# Designing a minibinder against a Selenomonas PTS IIA component

The target is the Glc-family PTS system IIA component from Selenomonas.

Target sequence: MQVIVGLSVPQVRGYFDALLKGESIAPGEGEDTSAKTAAAVDLSMKLDACISGQLIDMSEVKDDMFSQKMMGDGVAIEPTGDTVVAPADAEVTMVMEESLHAIGLRFANGAELLIHIGIDTVKLNGRGFQLLTTQGAHVKQGEPLIRFDPQVIRDAGYQTTVIMAVTNSADYPQMKKKPDQTVAASETPVLTF

Starting binder: MRRRLSRSRRERRRRVIARMLLRGYRRIYEYMRRNGIPDEEAREELLARFIEHHADFFQELFR

The predicted pose of the binder on its target:
């Protein structure tokens, strides 16, 4: 029996079905006409590595949710650093308030990026993470967003892989991913539009 | 005031998360349908993926 915290299988099925039909799945969710306008912006730009390390393709991530592009196309970095920085000027649209392991950004061309630190790291409940920004902030390229302790992640038995997933990548078919290489935070471009 | 701001921040976060999940599930559903998988089978497979990978994001919709 699969147990989802605070949820039952019928509730999960109901939300799954609503997602497929395009119906609202949470109070206050509505159609976002500004997202359609932002997606039409033809602005070339680049996103730099959010952390120093080894760049790999999304398909190489050892987690099916990401490697099958369920959260969008993008890249990942096996980190050598401990600080996630803004890959370009952005608005911080979402932070995981308690677990602190993921942050959402929106860029001038309308692209929306999820930066997810590690795999299964939500289970650390924020241990080893420090949020350096706030939801709603406008951040500059290279600005620190989240600091984390890779040893805390490894000691818990989790991967430290940092995901950069463009959650609306279907709106950007011209997006190009850089090949596997060593990258430096805020210096090495990894995605171009 | 603080409670009002926290609720507003949670609602904005929920909308971003819902949008991400919607895009992901629709993308995979459409791929399955284009490859001939019947509607009910595609929905069941997506439910299995959600249960297997019901990450922090889906649970956040219920907080």
């Amino acid at each position: 029996m699969q147990v989802i915290v605070g949820l039952s299988v019928p509730q999960v099925r109901g939300y799954f079905d609503a997602l497929l039909k395009g119906e609202s799945i949470a109070p206050g969710e509505g159609e976002d006409t500004s997202a359609k306008t932002a997606a039409a912006v033809d602005l070339s730009m680049k996103l730099d590595a959010c952390i120093s390390g080894q760049l790999i393709d999304m398909s190489e991530v050892k987690d099916d949710m990401f490697s099958q592009k369920m959260m969008g196309d993008g890249v990942a970095i096996e980190p050598t650093g401990d600080t996630v920085v803004a890959p370009a000027d952005a608005e911080v649209t979402m932070v995981m308030e308690e677990s602190l392991h993921a942050i959402g950004l929106r860029f001038a061309n309308g692209a929306e990026l999820l930066i997810h630190i590690g795999i299964d790291t939500v289970k650390l409940n924020g241990r080893g993470f420090q949020l350096l920004t706030t939801q709603g902030a406008h951040v500059k390229q290279g600005e620190p967003l989240i600091r984390f302790d890779p040893q805390v992640i490894r000691d818990a038995g989790y991967q430290t892989t940092v995901i950069m997933a463009v959650t609306n990548s279907a709106d950007y078919p011209q997006m190009k991913k850089k090949p596997d290489q060593t990258v430096a935070a805020s210096e090495t471009p990894v995605l171009t539009f | 005031m603080r409670r009002r701001l926290s609720r507003s921040r949670r609602e904005r976060r929920r909308r971003v998360i819902a949008r991400m999940l919607l895009r992901g599930y629709r993308r995979i559903y459409e791929y399955m349908r284009r490859n001939g998988i019947p509607d009910e089978e595609a929905r069941e497979e997506l439910l299995a993926r959600f249960i297997e990978h019901h990450a922090d994001f889906f649970q956040e919709l219920f907080r």

All structures and effects on binding here are computed, so they are plausible estimates rather than measurements.

## The binder's helices and their nonpolar contacts

The first mutant is I51N/F58M/F62M. Binder I51 grazes target I4, while F58 and F62 lie against target L7 and Y15, with F58 also reaching V12. Predicted affinity decreases sharply, and no reliable pose emerges. Losing both rings may strip the cover from this nonpolar patch. The starting binder remains the working design.

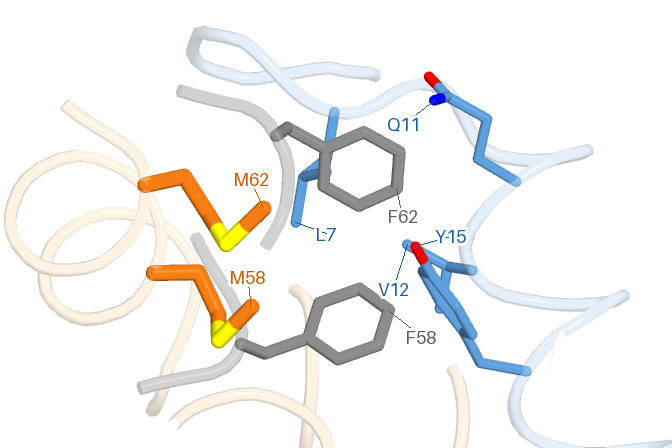
F58M and F62M near target L7, V12 and Y15, with old side chains gray, new ones orange and target residues blue. Only one of the repeated predictions is pictured each time, with dashes for its possible hydrogen bonds; some don't hold up in repeat predictions, and the text doesn't count them.

In E11K/R13Y/R49M, binder E11 brushes target P27 and G28, R13 rests on target M94 and forms a salt bridge with E97, and R49 hydrogen-bonds to target Q68. The mutant ranks far worse and cannot be placed with confidence. Giving up the arginines' polar contacts is one possible cause.

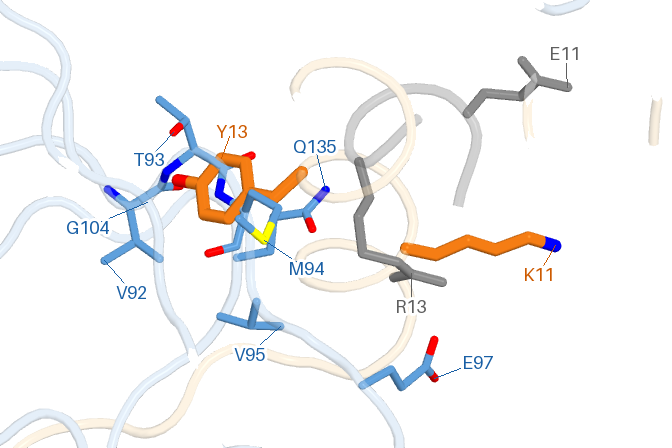
R13Y and E11K, laid onto the working design's pose, near target M94, E97 and Q135.

A18F/L21I/I51W alters residues with only glancing contacts: A18 with target L19 and E29, L21 with target L19, and I51 with target I4. Predicted binding is much weaker, with no dependable pose. The old contacts explain little, though the new rings may be too bulky.

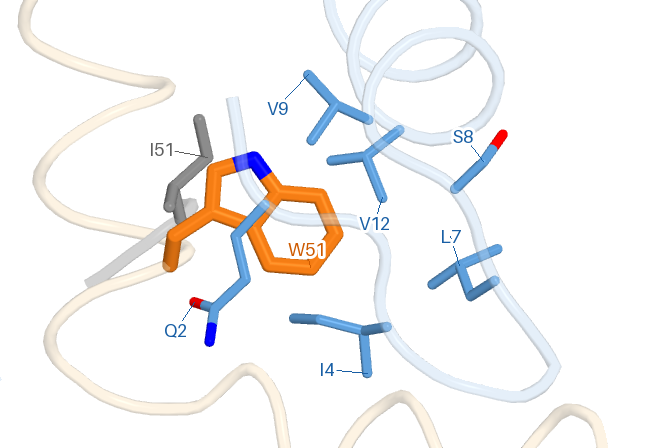
I51W beside target I4, L7, V9 and V12.

Next comes R27E/A55M/L61F. Binder R27 hydrogen-bonds to the backbone of target K69, M70 and T167, A55 has no steady partner, and L61 skims target A26. The combination is computed to be strongly unfavorable, and its placement is uncertain. Glutamate cannot donate hydrogen bonds to backbone carbonyls, which may contribute.

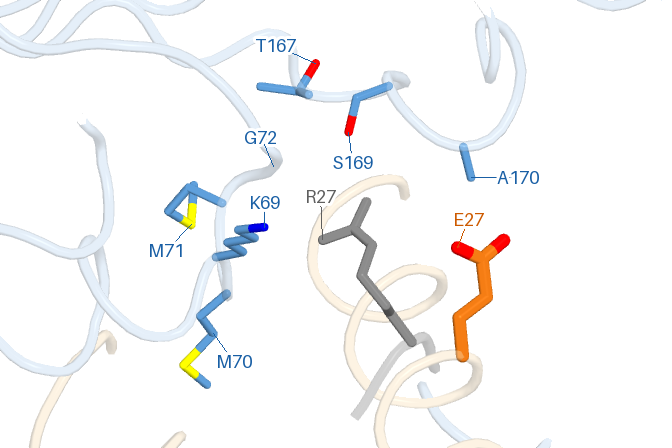
R27E, laid onto the working design's pose, near target K69, M70 and T167.

R13N/I17F/R19Y revisits binder R13, the partner of target M94 and E97. I17 lightly touches target M94 and M96, and R19 pairs with target D32 and E112. This mutant is predicted to bind far worse and has no convincing pose. Neither asparagine nor tyrosine can keep the salt bridges, a plausible cost.

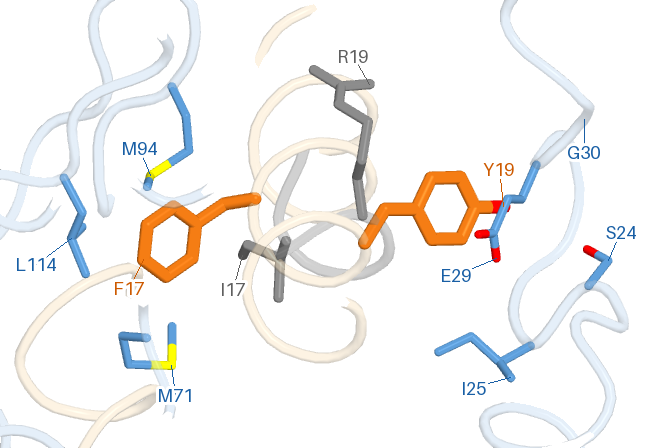
R19Y and I17F, laid onto the working design's pose, near target E29, M71, M94 and L114.

M20Q/L47Y/F57H replaces well-packed side chains. Binder M20 sits on target M71, L114 and T167, L47 on target V12, R13 and F16, and F57 on target M96, A102, L114 and H116. Predicted affinity decreases greatly, leaving the pose unresolved. Each change brings a polar group to a largely nonpolar surface, where shedding water is probably costly.

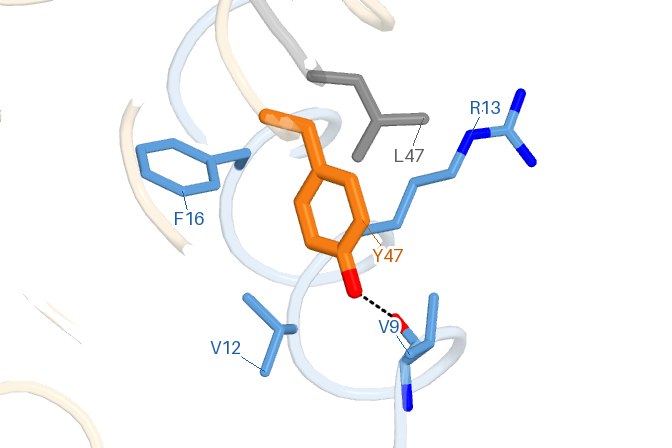
L47Y among target V9, V12, R13 and F16.

## Around the target's methionines

In R27N/H53K/F57M, binder R27 starts on the backbone of target K69, M70 and T167, H53 on target M65, and F57 in the patch around target M96 and L114. The mutant ranks far better and becomes the working design.

The pose shifts, altering contacts across the interface. N27 keeps the backbone hydrogen bonds to target K69 and M70 and packs against M70. K53 stays on target M65 and adds salt bridges to D63 and D120, while M57 lies on target M94 and M96. Lysine seems well matched to those acids. Asparagine can donate hydrogen bonds, unlike the earlier glutamate, and methionine is nonpolar, unlike the earlier histidine. Still, no single change can take the credit.

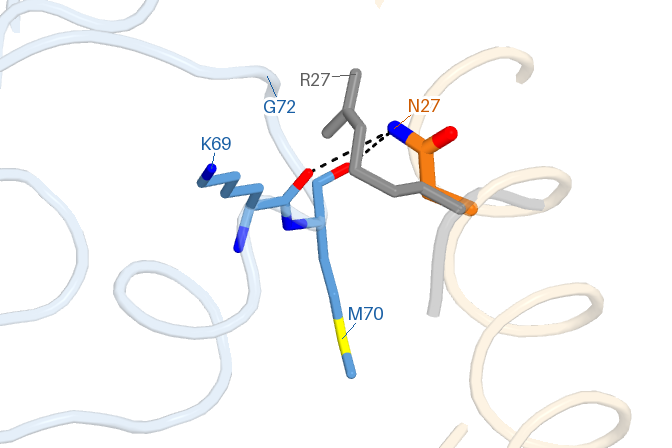
R27N near target K69, M70 and G72, with the old binder laid onto the new pose.

R13W/E45Y/A55L enlarges binder R13, now on target M94 and Q135, along with E45, which grazes target Q2, and A55, which touches target V5. Predicted binding is far weaker, and no trustworthy pose is found. Crowding is a reasonable guess.

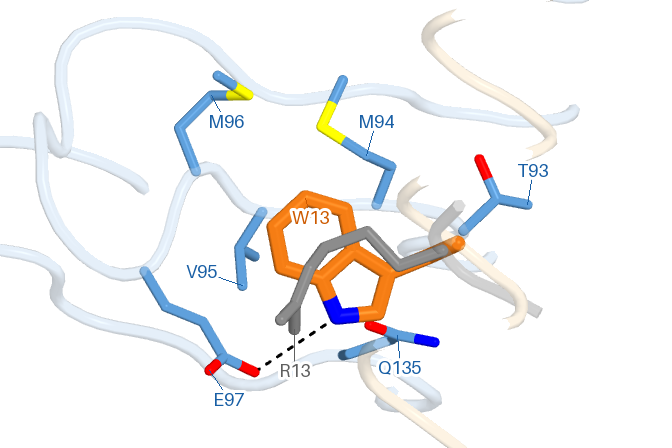
R13W beside target M94, E97 and Q135.

R26Y/Y31E/L61Y follows. Binder R26 has no stable contact, Y31 rests on target Q68 and M70, and L61 on target Y15 and F16. The result is computed to be very unfavorable, with the binder's position in doubt. Glutamate may cover M70 poorly, and an aromatic ring at 61 has now appeared in both unfavorable mutants that alter it.

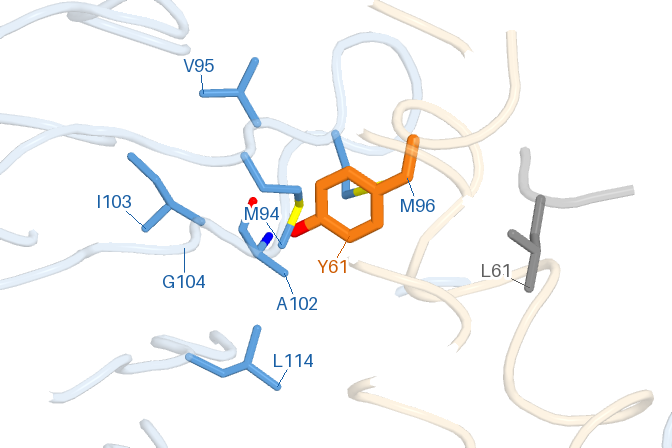
L61Y, laid onto the working design's pose, near target M94, M96 and L114.

In L21K/R23S/A55V, binder L21 packs against target F16, R23 makes a salt bridge with target E112 and a hydrogen bond with T167, and A55 meets target V5. The mutant ranks much worse and lacks a credible pose. Serine cannot replace that salt bridge, and lysine puts charge beside a nonpolar ring, so either could be responsible.

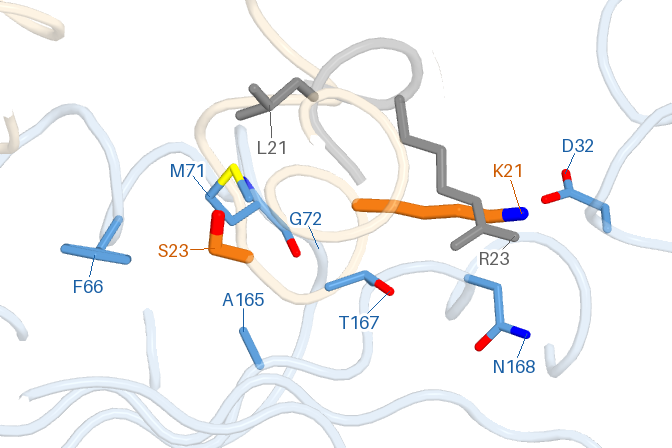
R23S and L21K, laid onto the working design's pose, near target M71, T167 and N168.

## The target's helix around F16 and its neighbors

R19K/Y25F/R49Q acts on binder R19, paired with target E112; Y25, which lies on target R13, F16 and L20 and hydrogen-bonds to D17; and R49, which touches target M65 and pairs with D64. Predicted affinity is essentially unchanged, so the working design stays. K19 preserves its salt bridge, F25 packs on target V12 and F16, and Q49 keeps M65. The lost polar contacts appear dispensable, or are offset as binder Y29 picks up target D17.

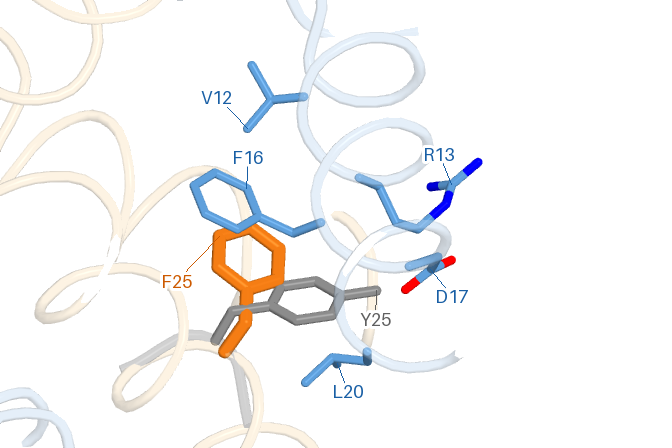
Y25F beside target V12, F16, D17 and L20.

With I28T/A48S/F58M, the residues replaced are I28 on target M70, A48 on target Q2, and F58 on target V12 and F16. The mutant is predicted to bind much worse. In a shifted pose, T28 still meets M70, S48 has no steady partner, and M58 only brushes target I4 and L7. Both mutants containing F58M fare badly, suggesting that the ring matters, although neither isolates it.

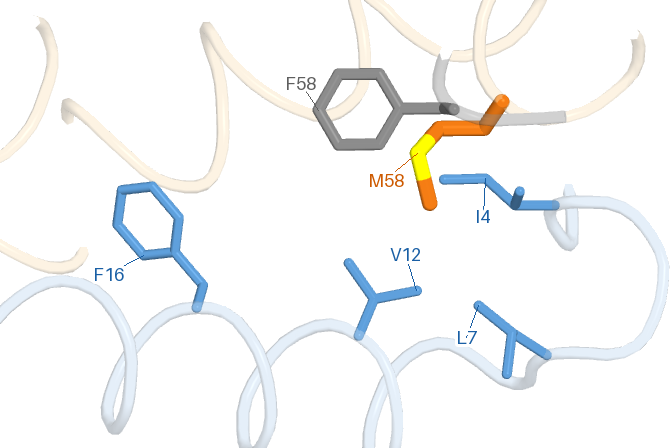
F58M near target I4, L7, V12 and F16.

## The edges and center of the interface

R13Q/E45R/F50W changes binder R13 on target M94 and Q135, E45 at the fringe by target Q2, and F50 on target M65 and M71. It ranks about level with the working design and is not kept. Q13 retains M94 and hydrogen-bonds to the backbone of target V95, R45 finds no steady contact, and W50 covers the same methionines. Position 13 may need a long, flexible side chain more than a charge, which would fit the earlier results with tyrosine, asparagine and tryptophan.

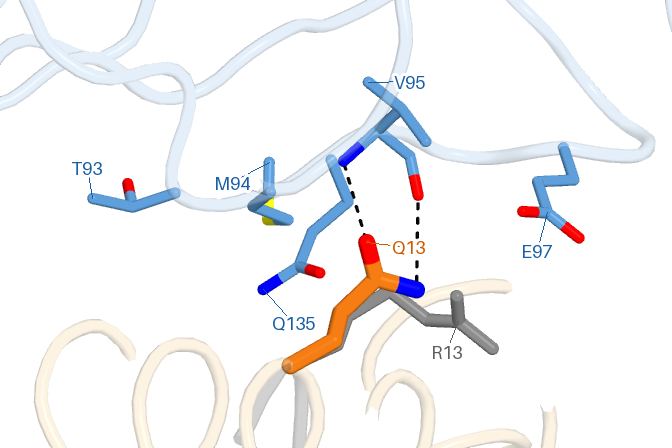
R13Q beside target M94, V95 and Q135.

In R9Q/A18R/E44D, binder R9 has a backbone hydrogen bond with target Q135, A18 skims target Y15 and F16, and E44 touches target V9 and pairs with target R13. Predicted affinity increases, and this becomes the working design. Q9 only grazes Q135, R18 packs against target L19, and D44 keeps both of glutamate's contacts. Binder R13 also gains target M96 and the V95 backbone. The flexible stem of R18 may cover L19 where the earlier phenylalanine was too rigid, but the gain belongs to the set.

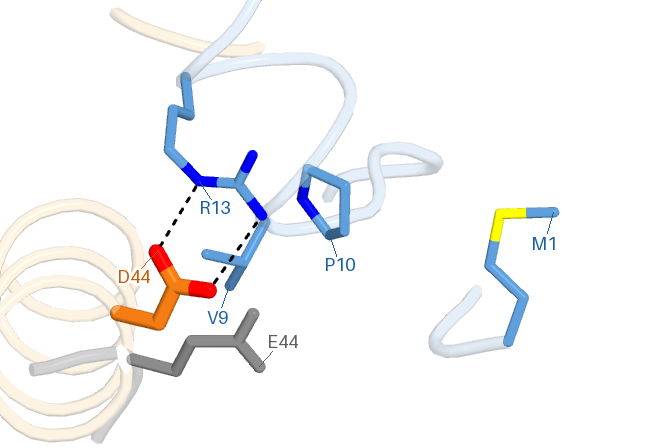
E44D beside target V9, P10 and R13.

M1Q/R3V/H54F alters binder M1 and R3, neither steadily in contact, and H54, which sits on target F66 and M71. Predicted binding is about the same, and the changes are set aside. Q1 reaches target L100, Q130 and L131, V3 meets target E97 and L131, and F54 keeps histidine's partners. Contacts from a presumably mobile tail may be worth little.

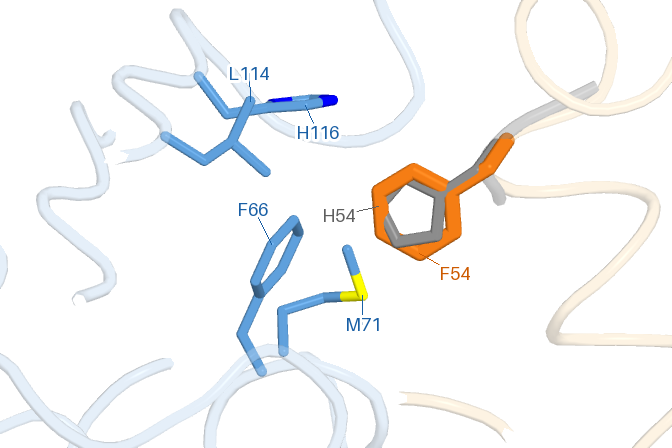
H54F among target F66, M71, L114 and H116.

M1Q/L22A/A55S again changes the unengaged M1, together with L22 on target F16, L19 and L20, and A55, which grazes target V5 and V122. The mutant is computed to be roughly neutral and is not carried forward. This time Q1 has no steady contact, A22 retains only F16, and S55 packs on V5. The contacts do not explain why trimming L22 is tolerated. Position 55 may need to stay small, since methionine, leucine and valine all appeared in far worse mutants.

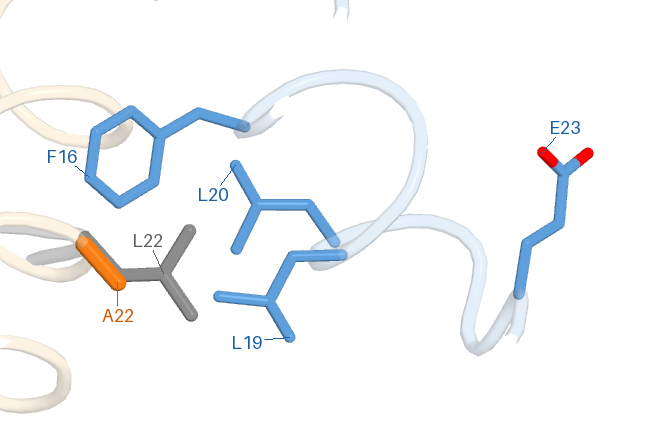
L22A beside target F16, L19 and L20.

## What this target wants from a binder

The best design is the starting binder with R27N/H53K/F57M and R9Q/A18R/E44D. It ranks far better than the start, and its interface is predicted with confidence.

Final binder: MRRRLSRSQRERRRRVIRRMLLRGYRNIYEYMRRNGIPDEEARDELLARFIEKHADMFQELFR

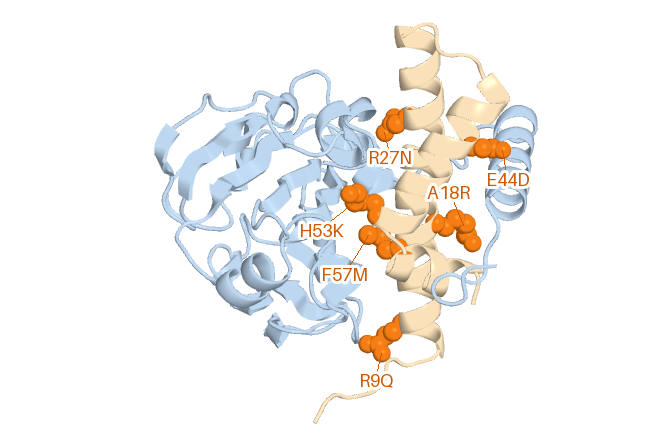
The final complex, with the target pale blue, the binder pale orange and the changed side chains as orange spheres.

The predictions favor nonpolar cover for two target surfaces. Binder L21, Y25, L47, F58, L61 and F62 cover the region around target V12, Y15 and F16, with a ring apparently preferred at 58. Binder M20, I28, Y31 and F50 cover the region around target M65, M70 and M71, where tryptophan also appears acceptable at 50.

Around these surfaces, the predictions favor matched polar groups: positive side chains at binder 19 and 23 for target E112, lysine at 53 for target D63 and D120, and an acid at 44 for target R13. They also favor asparagine at 27 for the target's K69 and M70 backbone, and long, flexible side chains at 13, 18 and 57.

They disfavor polar groups at 20, 21 and 47, rings at 13 and 61, and bulk at 55, and give no clear reward for extra tail contacts. Because every mutant combines several changes, each preference remains an inference.